The face of the target used here poses a mixed chemical problem. Arginines and lysines crowd one side of it, aspartates sit among them, and next to both lies a greasy stretch of leucine, valine and phenylalanine. A binder has to pair charges correctly on the first part and bury oily side chains on the second. The target is a BLUF domain-containing protein from Salinarimonas; BLUF domains are light sensors that hold a flavin. The binder is a minibinder of 64 residues built from three helices. Every structure and every outcome described here was computed by a model judging predicted interfaces, and none was measured.

Target sequence: MTTLVRLVYVSRPRTVGRQGDSQGRSRKAPRRDSRDDFLAMCDEILVESRRRNADAALTGVLVAGPGLFAQVLEGGRAAVSDTFARICRDTRHEAIEILDMRAVDERRFSQWTMAFSDIADAPETLVARYRHGPSLDLRAMTPTALVAFLEAVAQAQAQDNALLGAPCPTAGFLDDVVFVEAAE

Starting binder sequence: SRLREQYNEFMEIYGRVAEKAESGTLTKEDIEEFSDELIELGERVTHSQLSMLIIRVLDFLERQ

Predicted structure:
């Protein structure tokens, strides 16, 4: 029997440019801006983490904000520890700080192998409930408040996904689209 | 709402891409037309997850 743990950490994204090193677009196609590069990086992270989390029986959420990643991982102690070690070596972020890690009796993010939400898309009324000053500061929250906030943001995103999407009906090349995970 | 309308636009384009991709009938002309439709939509979309979906389909088309 393995101990169920929940890890919460923050980090600073490091967008590595996809300007197509020597192999970039050569015609007059529109150039991808920095927001698109950031979102493409988030998508790559989500595809990788969803596969790994499914294999390791991990659940969680990735939340993006201005210059900020916040993440929750839940699962067996060994699996969470191994995954976090790999996360620490990932060059797509830096300044990693553990905000909480504890043994828990049950999962709170059990419906997602890795949910994603951008704080910019979250309802302002939700964000305002957790703001301590002129901006949102996750490091100023108690661990209980932080987990509740990240859960609320994930739930708000899941509601958006449910409103937007019948399940994607067919194409296998997009099987890991976020909206598919919001179903059921 | 605007997000729902934009998502419906995306799903209509995506459905046509997926159908032709699965049947192996995507032409160079199709790729150009679908890419133009997705770029135009993406310029109007501010919601990050919908933007990510659009970008993913554009990357797929670029690799065809």
């Amino acid at each position: 029997m393995t101990t169920l743990v929940r890890l919460v950490y923050v980090s600073r994204p490091r967008t590595v440019g996809r300007q197509g090193d020597s192999q970039g677009r050569s015609r007059k196609a529109p150039r991808r801006d920095s927001r698109d590069d950031f979102l493409a990086m988030c998508d790559e992270i989500l595809v990788e983490s969803r596969r790994r989390n499914a294999d390791a029986a991990l659940t969680g959420v990735l939340v993006a904000g201005p210059g900020l990643f916040a993440q929750v991982l839940e699962g067996g102690r060994a699996a969470v520890s191994d995954t976090f070690a790999r996360i620490c070596r990932d060059t797509r972020h830096e300044a990693i700080e553990i905000l909480d890690m504890r043994a828990v009796d049950e999962r709170r993010f059990s419906q997602w192998t890795m949910a994603f939400s951008d704080i910019a898309d979250a309802p302002e009324t939700l964000v305002a409930r957790y703001r301590h000053g002129p901006s949102l500061d996750l490091r100023a929250m108690t661990p209980t408040a932080l987990v509740a906030f990240l859960e609320a943001v994930a739930q708000a995103q899941a509601q958006d996904n449910a409103l937007l999407g019948a399940p994607c009906p067919t194409a296998g090349f997009l099987d890991d689209v976020v909206f598919v995970e919001a179903a059921e | 709402s605007r997000l729902r309308e934009q998502y419906n636009e995306f799903m209509e384009i995506y459905g046509r891409v997926a159908e032709k991709a699965e049947s192996g009938t995507l032409t160079k002309e199709d790729i150009e037309e679908f890419s133009d439709e997705l770029i135009e939509l993406g310029e109007r979309v501010t919601h990050s997850q919908l933007s990510m979906l659009i970008i993913r389909v554009l990357d797929f088309l670029e690799r065809q």

In the starting design, helix 3 of the binder did most of the work. Its Met52 sat against the target's Leu39, Cys42, Asp43 and Phe116, its Arg56 formed a salt bridge with the target's Asp43, and its Asp59 paired with the target's Arg18 and Arg32. Helix 1 lay along the greasy stretch, with Leu3 and Tyr7 on Leu164 and Tyr14 on Phe173.

The first variant combined histidine 47 to arginine, leucine 53 to serine and glutamate 62 to aspartate. His47, in the loop before helix 3, had rested on the target's Asp121; Leu53 had touched Val177, and Glu62 had only grazed Arg25. Predicted affinity was essentially unchanged, so the starting design remained the working design. Arg47 formed salt bridges with the target's Asp121 and Asp160, while Ser53 touched Val178 and Asp62 still grazed Arg25. The new charge pairs may have been offset by the loss of a greasy side chain at 53.

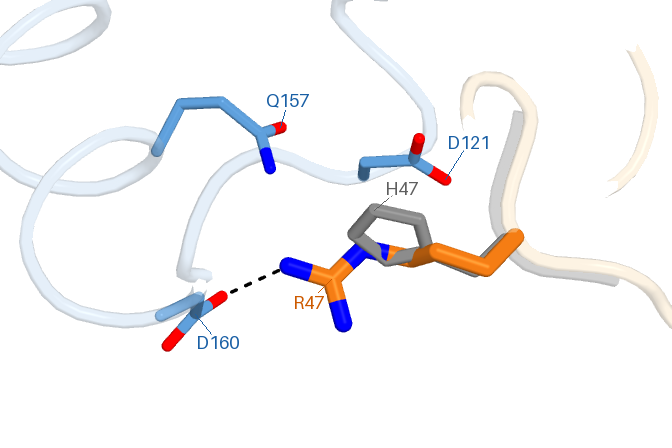
Binder substitution histidine 47 to arginine, in gray and orange respectively, beside the target's Asp121, Gln157 and Asp160 in blue. The close-ups each come from a single predicted structure, whose polar contacts are dashed; the text follows the consensus of the predictions, so the two can differ.

Next came two substitutions on helix 1, alanine 18 to glutamine and glutamate 22 to glutamine. Neither original residue had a steady contact with the target. The variant was level with the working design by the score, and nothing was carried forward. Gln18 now hydrogen-bonded through its side chain to the backbone of the target's Thr170 and touched Phe173, which Gln22 also reached. The contacts do not explain why these additions brought no predicted gain.

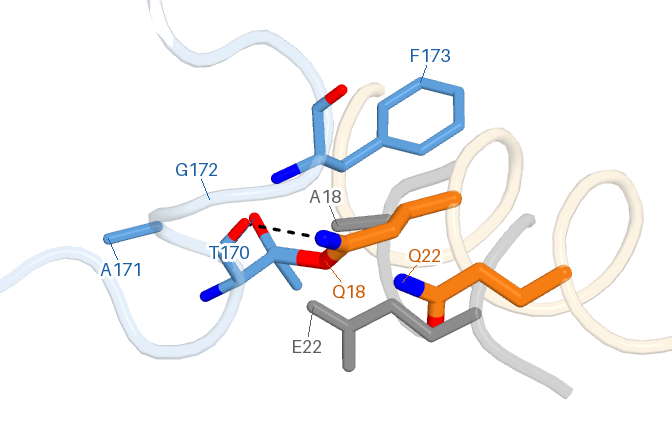
Binder substitutions alanine 18 to glutamine and glutamate 22 to glutamine, near the target's Thr170, Ala171, Gly172 and Phe173.

Another variant joined glutamate 22 to aspartate, glutamine 49 to arginine and glutamate 62 to glycine. Gln49, on helix 3, had used its side chain to hydrogen-bond to the backbone of the target's Phe116, and it also lay against Phe116 and Gln157. The result was a far poorer predicted binder, and the working design stood. The model could not place this variant with confidence, so it offers no new contacts to read. A larger, charged arginine may not have suited the place of Gln49, though the three substitutions were never separated.

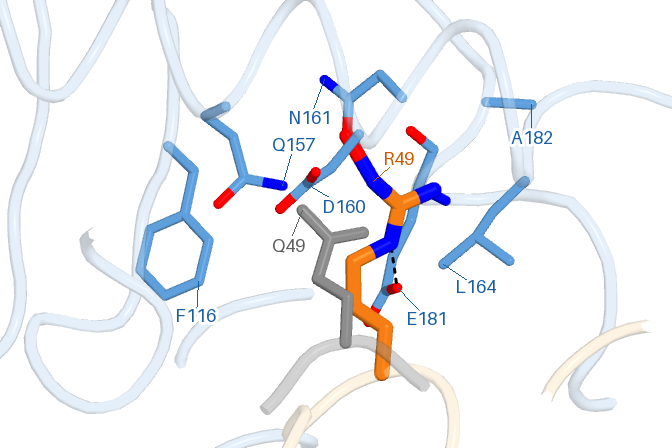
Binder substitution glutamine 49 to arginine, with the target's Phe116, Gln157, Asp160, Asn161, Leu164, Glu181 and Ala182.

Lysine 28 to aspartate, at the start of helix 2, was then paired with histidine 47 to asparagine. Lys28 had no steady contact, and His47 rested on the target's Asp121 as before. This was a better predicted binder, and both substitutions entered the working design. The contacts hardly account for it: Asp28 still touched nothing steadily, Asn47 only grazed Arg35 and Asp121, and Gln49 lost its packing against Phe116. An acidic residue may simply suit a target surface rich in arginine and lysine, even at a distance.

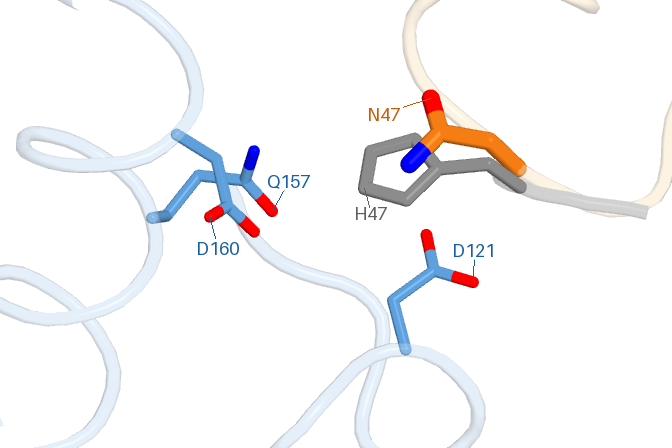
Binder substitution histidine 47 to asparagine, beside the target's Asp121, Gln157 and Asp160.

Three helix 3 positions changed together in the following variant: methionine 52 to tyrosine, isoleucine 55 to methionine and phenylalanine 60 to valine. Met52 filled a space between the target's Leu39, Cys42, Asp43 and Phe116, Ile55 leaned on Asp36 and Leu39, and Phe60 met Phe173. Predicted affinity fell sharply, and the working design was kept. No trustworthy placement emerged. The bulkier tyrosine may have been too large for the space held by Met52, but the other two changes could share the blame.

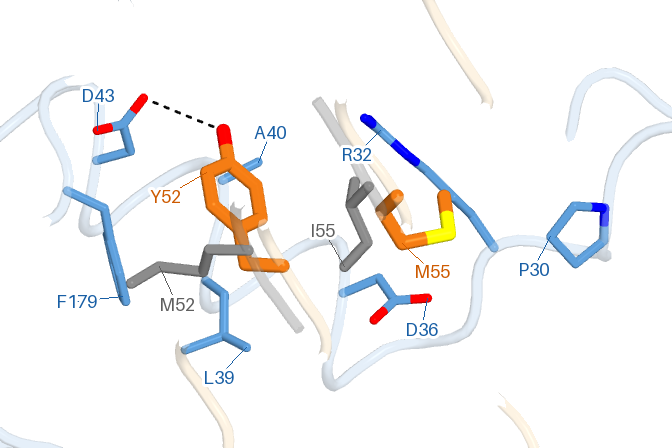
Binder substitutions methionine 52 to tyrosine and isoleucine 55 to methionine, with the target's Pro30, Arg32, Asp36, Leu39, Ala40, Asp43 and Phe179.

The next variant carried tyrosine 14 to leucine, isoleucine 39 to aspartate and leucine 53 to tryptophan. Tyr14 had lain against the target's Phe173 and Ile39 against Pro30, while Leu53 had no steady contact in the working design. The variant was superior by the score, and all three substitutions were carried forward. The binder shifted on the target. Leu14 now met Leu174, Asp39 formed a salt bridge with Arg31, and Trp53 covered Leu164 and Val178. Asn47 gained a hydrogen bond to Asn161, while Ser48 gave up its contacts with Leu39 and Asp118. The opposite charges of Asp39 and Arg31 are a plausible contributor, not an isolated one.

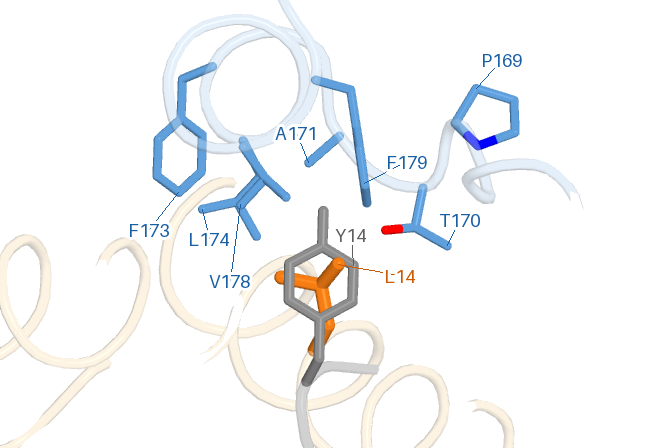
Binder substitution tyrosine 14 to leucine, near the target's Pro169, Thr170, Ala171, Phe173, Leu174, Val178 and Phe179.

Serine 35 to tryptophan, isoleucine 55 to tryptophan and aspartate 59 to serine followed. Ser35 had touched the target's Arg31, Ile55 had rested on Asp36, and Asp59 had held salt bridges to Arg18 and Arg32. The variant was far inferior by the score, leaving the working design as it was. Trp35 moved to Ala29, Trp55 pressed on Arg32 and Ala40, and Ser59 touched nothing steadily. Ser48 recovered Leu39 and Asp118, but Asn47 lost its bond to Asn161. One likely reason is that tryptophan is too bulky at 55.

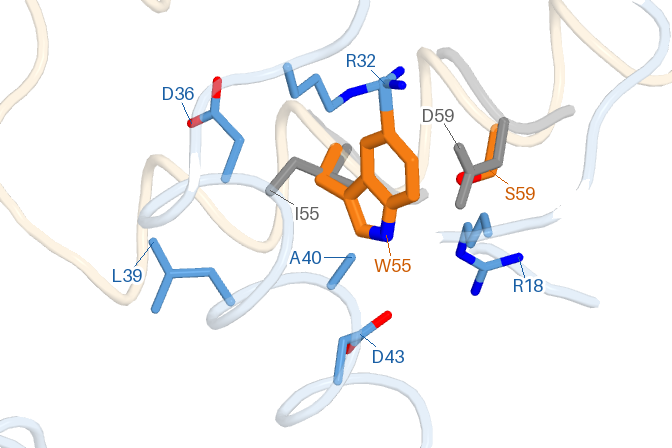
Binder substitutions isoleucine 55 to tryptophan and aspartate 59 to serine, with the target's Arg18, Arg32, Asp36, Leu39, Ala40 and Asp43.

Charge was altered at three places in the variant with methionine 11 to arginine, glutamate 22 to lysine and arginine 56 to aspartate. Met11 had contacted the target's Cys168, and Glu22 had contacted Ala171 and Phe173. Arg56 paired with Asp43 and also covered Val177 and Val178. Predicted affinity dropped by a large margin, and none of the changes was kept. Arg11 merely skimmed Gly165 and Pro167, Lys22 lost steady contact, and the binder shifted. Asp56 now sat close to the target's Asp43, where two like charges would be expected to repel.

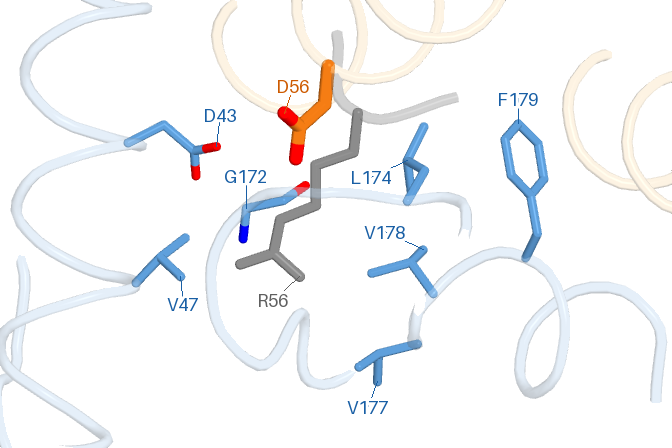
Binder substitution arginine 56 to aspartate, with the target's Asp43, Val47, Gly172, Leu174, Val177, Val178 and Phe179.

Another variant tested arginine 4 to methionine, valine 17 to threonine and, again, isoleucine 55 to tryptophan. The Arg4 side chain had hydrogen-bonded to the backbone of the target's Leu163, Val17 had no steady contact, and Ile55 rested on Asp36. This too was a much poorer predicted binder, and the working design did not change. Met4 covered Leu163 and Leu164, Thr17 skimmed Leu174, and Phe10 and Met11 found new greasy neighbors. Trp55 lay on Ala40 and Asp43 in a shifted pose that lost the contacts with Asn161. Excess bulk at 55 would again fit the result.

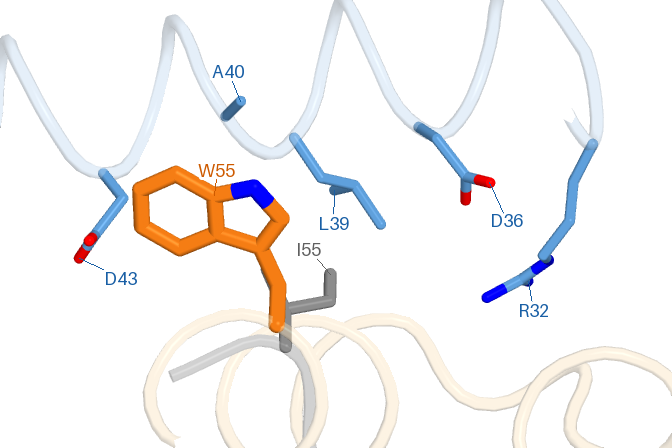
Binder substitution isoleucine 55 to tryptophan, with the target's Arg32, Asp36, Leu39, Ala40 and Asp43.

Arginine 56 to leucine was joined with leucine 58 to serine. Arg56 still held its salt bridge to the target's Asp43 and its cover over Val177 and Val178, while Leu58 only brushed Arg31. By the score the pair was far inferior to the working design, which carried on unaltered. The model gave no reliable pose. Leucine cannot form a salt bridge with Asp43, which may explain much of the fall.

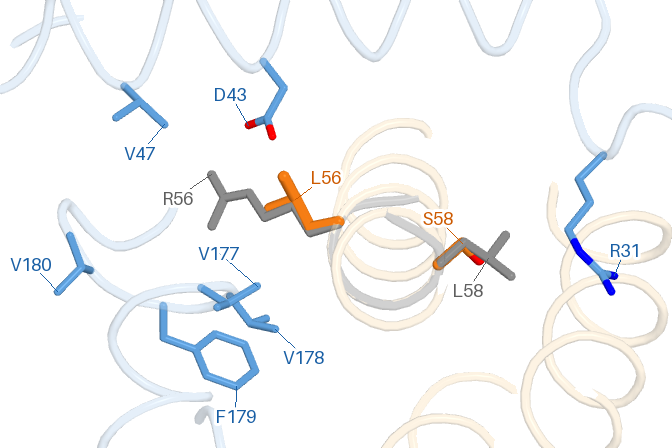
Binder substitutions arginine 56 to leucine and leucine 58 to serine, laid onto the earlier design's pose, with the target's Arg31, Asp43, Val47, Val177, Val178, Phe179 and Val180.

One substitution on each helix made up the next variant: phenylalanine 10 to asparagine, glutamate 32 to aspartate and leucine 50 to isoleucine. Phe10 had grazed the target's Val178, Glu32 had paired with Arg31, and Leu50 had lain on Leu164. Predicted affinity fell, and the working design was retained. Asn10 and Ile50 had no steady contact, and Asp32 only skimmed the target's Lys28. Ser48 gained Asp118 through its side chain but lost its backbone bond to Asp121. Putting polar asparagine near a valine may have cost something, though the contacts do not single it out.

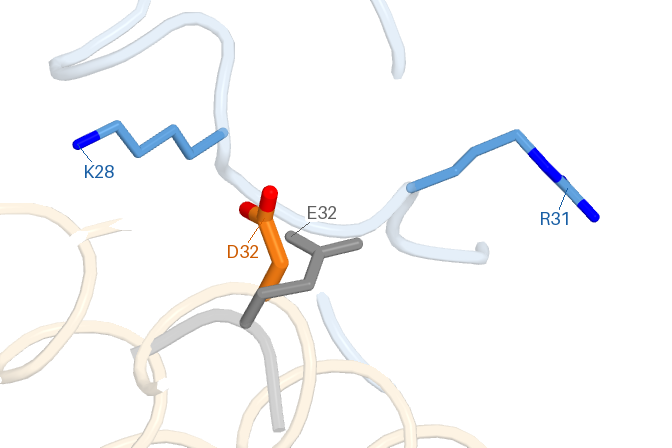
Binder substitution glutamate 32 to aspartate, beside the target's Lys28 and Arg31.

Alanine 18 to leucine, leucine 58 to lysine and phenylalanine 60 to alanine came next. Ala18 had touched the target's Thr170, Leu58 had grazed Arg31, and Phe60 had covered Phe173, Leu174 and Val177. The score barely distinguished this variant from the working design, which was left in place. In a shifted pose, Leu18 reached Val177, Lys58 skimmed the target's Asp36, and Ala60 touched nothing steadily. The greasy contact gained at 18 may have made up for the one lost at 60.

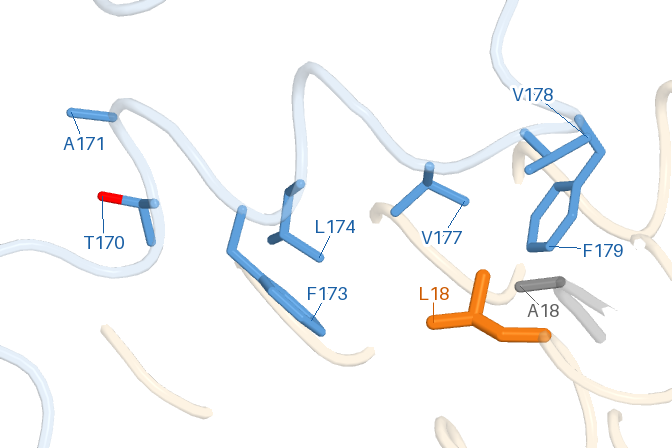
Binder substitution alanine 18 to leucine, with the target's Thr170, Ala171, Phe173, Leu174, Val177, Val178 and Phe179.

The following variant held arginine 4 to glutamate, serine 35 to threonine and aspartate 59 to leucine. Arg4 had its hydrogen bond to the backbone of the target's Leu163, Ser35 touched Arg31, and Asp59 paired with Arg18 and Arg32. Predicted affinity stayed about level, and no change was adopted. Glu4 only skimmed Leu163 and Leu164, and neither Thr35 nor Leu59 kept a steady contact. Ser48 regained Leu39 and Asp118, but the contacts do not clearly show why losing two salt bridges cost so little.

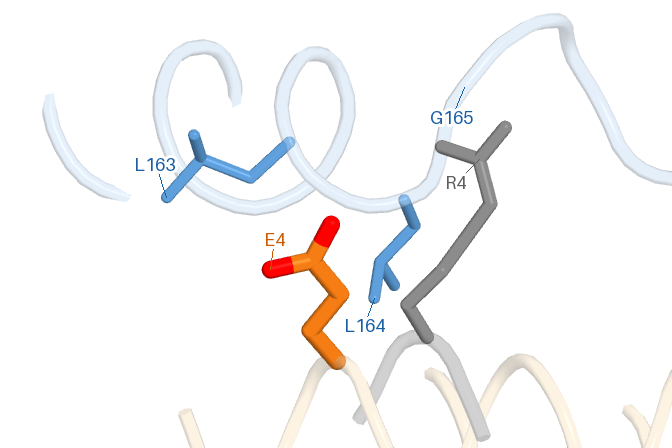
Binder substitution arginine 4 to glutamate, near the target's Leu163, Leu164 and Gly165.

Arginine 4 to glutamine was then combined with aspartate 36 to histidine and methionine 52 to glutamine. Arg4 bonded as before, the binder's Asp36 paired with the target's Arg31, and Met52 was surrounded by Leu39, Cys42, Asp43, Leu46 and Phe116. The outcome was a far poorer predicted binder, so the working design held. Its pose could not be trusted. Polar glutamine is a poor match for the largely greasy surroundings of Met52, which is one probable cause among three changes.

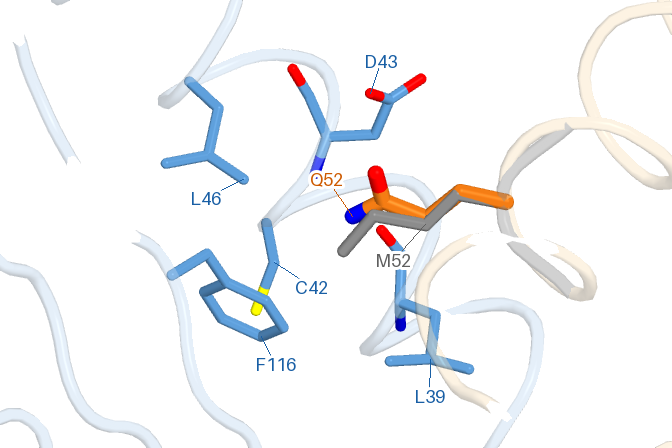
Binder substitution methionine 52 to glutamine, laid onto the earlier design's pose, with the target's Leu39, Cys42, Asp43, Leu46 and Phe116.

Glutamate 32 to aspartate returned, now with glycine 42 to lysine and isoleucine 55 to valine. Glu32 had paired with the target's Arg31, Gly42 had no steady contact, and Ile55 lay on Asp36. Predicted affinity rose, and all three substitutions joined the working design. Asp32 formed a salt bridge with the target's Lys28, Lys42 formed one with the target's Asp36, and Val55 kept its place on Asp36. Ser48 regained Asp118, although Leu50 lost Leu164 and the contacts with Asn161 disappeared. The new opposite-charge pair at 42 probably helped.

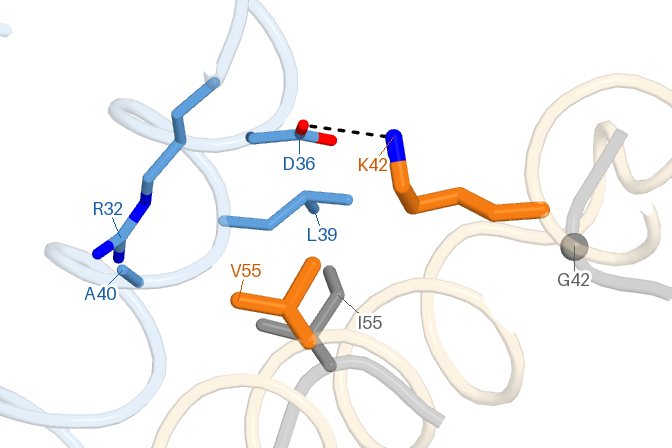
Binder substitutions isoleucine 55 to valine and glycine 42 to lysine, with the target's Arg32, Asp36, Leu39 and Ala40.

The greasy side was altered by tyrosine 7 to glycine, leucine 14 to tyrosine and tryptophan 53 to phenylalanine. The Tyr7 side chain had hydrogen-bonded to the backbone of the target's Leu164 and lay against Leu164 and Gly165. Leu14 had met Leu174, and Trp53 had met Leu164. The variant was a better predicted binder, and its three substitutions were carried forward. Gly7 only skimmed Leu164, but Tyr14 covered Ala171 and Leu174, Phe53 reached Val178 and Phe179, and Leu50 returned to Leu164. These aromatic contacts may have outweighed what was lost at 7.

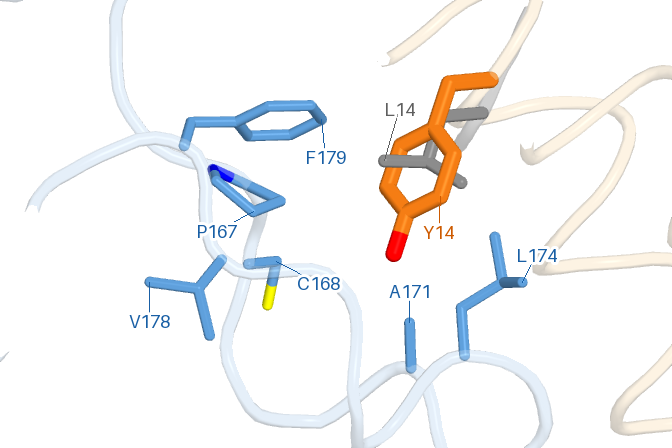
Binder substitution leucine 14 to tyrosine, with the target's Pro167, Cys168, Ala171, Leu174, Val178 and Phe179.

Aspartate 36 to isoleucine, lysine 42 to valine and phenylalanine 53 to tyrosine were tried on that design. The binder's Asp36 now paired with the target's Lys28. Lys42 paired with the target's Asp36 and hydrogen-bonded to the backbone of Arg31, and Phe53 lay on Val178 and Phe179. The variant was inferior by the score, and the working design stayed put. Ile36 had no steady contact, Val42 only skimmed Asp36, and Tyr53 moved to Leu174. The pose shifted, and Asp39 lost Arg31. Giving up two salt bridges on helix 2 is the likeliest reason.

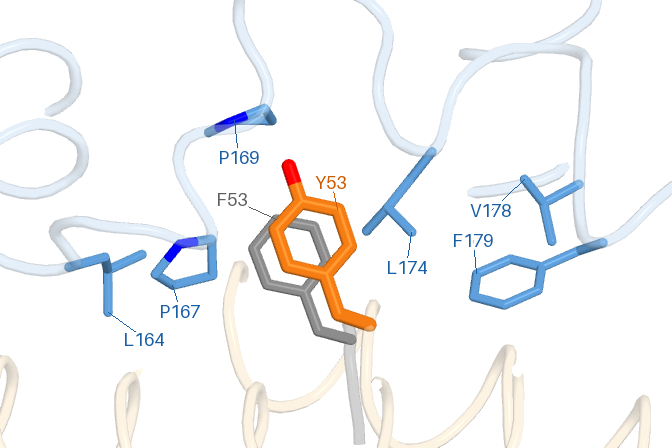
Binder substitution phenylalanine 53 to tyrosine, with the target's Leu164, Pro167, Pro169, Leu174, Val178 and Phe179.

Asparagine 47 to histidine, which restored the starting residue, was paired with phenylalanine 53 to arginine. Asn47 had grazed the target's Arg35, Asp121 and Asp160, and Phe53 covered Val178 and Phe179. This was a poorer predicted binder, and neither substitution was kept. His47 lay on Asp121 and Asp160 and hydrogen-bonded to Asp160, while Arg53 touched Leu164 and bonded to the backbone of Gly165. Replacing a greasy ring with a charged side chain beside valine and phenylalanine may have cost more than the new bonds returned.

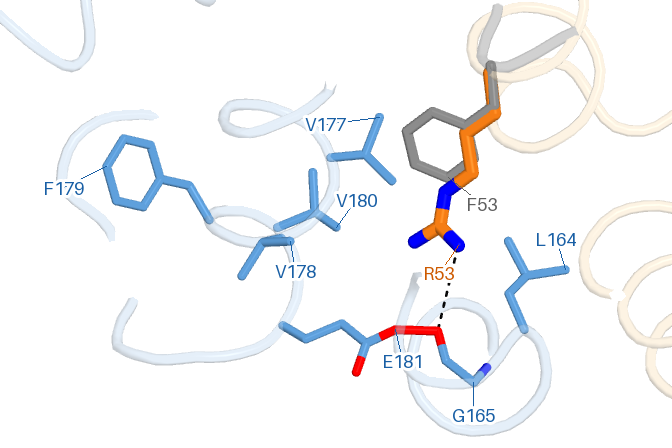
Binder substitution phenylalanine 53 to arginine, with the target's Leu164, Gly165, Val177, Val178, Phe179, Val180 and Glu181.

The best design overall was therefore the one that took in glycine 7, tyrosine 14 and phenylalanine 53, on top of the substitutions adopted earlier. The model rated it far above the starting design and placed its interface with confidence.

Final binder sequence: SRLREQGNEFMEIYGRVAEKAESGTLTDEDIDEFSDELDELKERVTNSQLSMFIVRVLDFLERQ

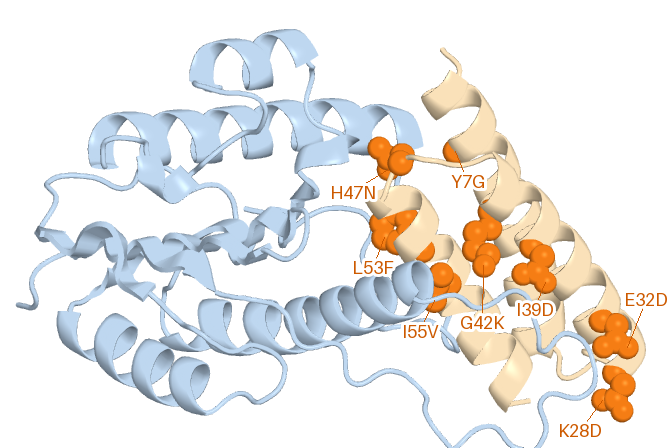
The whole final complex, with the target in pale blue, the binder in pale orange, and the side chains that differ from the start as orange spheres.

What the predictions favor is a binder that treats the two halves of this site differently. On helix 3, position 52 seems to want methionine among the target's Leu39, Cys42, Asp43, Leu46 and Phe116; tyrosine and glutamine each appeared in variants that fell far. Position 56 favors arginine, facing Asp43 and Val177, and both aspartate and leucine there came with large losses. Position 55 favors a small branched side chain such as valine against Asp36, and tryptophan is best avoided, having accompanied two steep falls. Position 53 favors a greasy aromatic such as phenylalanine over Val178 and Phe179, with tyrosine and arginine both found in poorer variants.

Helix 2 is the place for charge: aspartates at 36 and 39 facing the target's Lys28 and Arg31, and lysine at 42 facing its Asp36. On helix 1, tyrosine at 14 suits Ala171 and Leu174, though leucine there also came in with an improvement. Other positions look more forgiving. Position 18 accepted glutamine or leucine with little change, and leucine at 59 cost little despite the lost salt bridges. Because substitutions were always made in groups, each of these preferences is a lead to test singly, not a settled rule.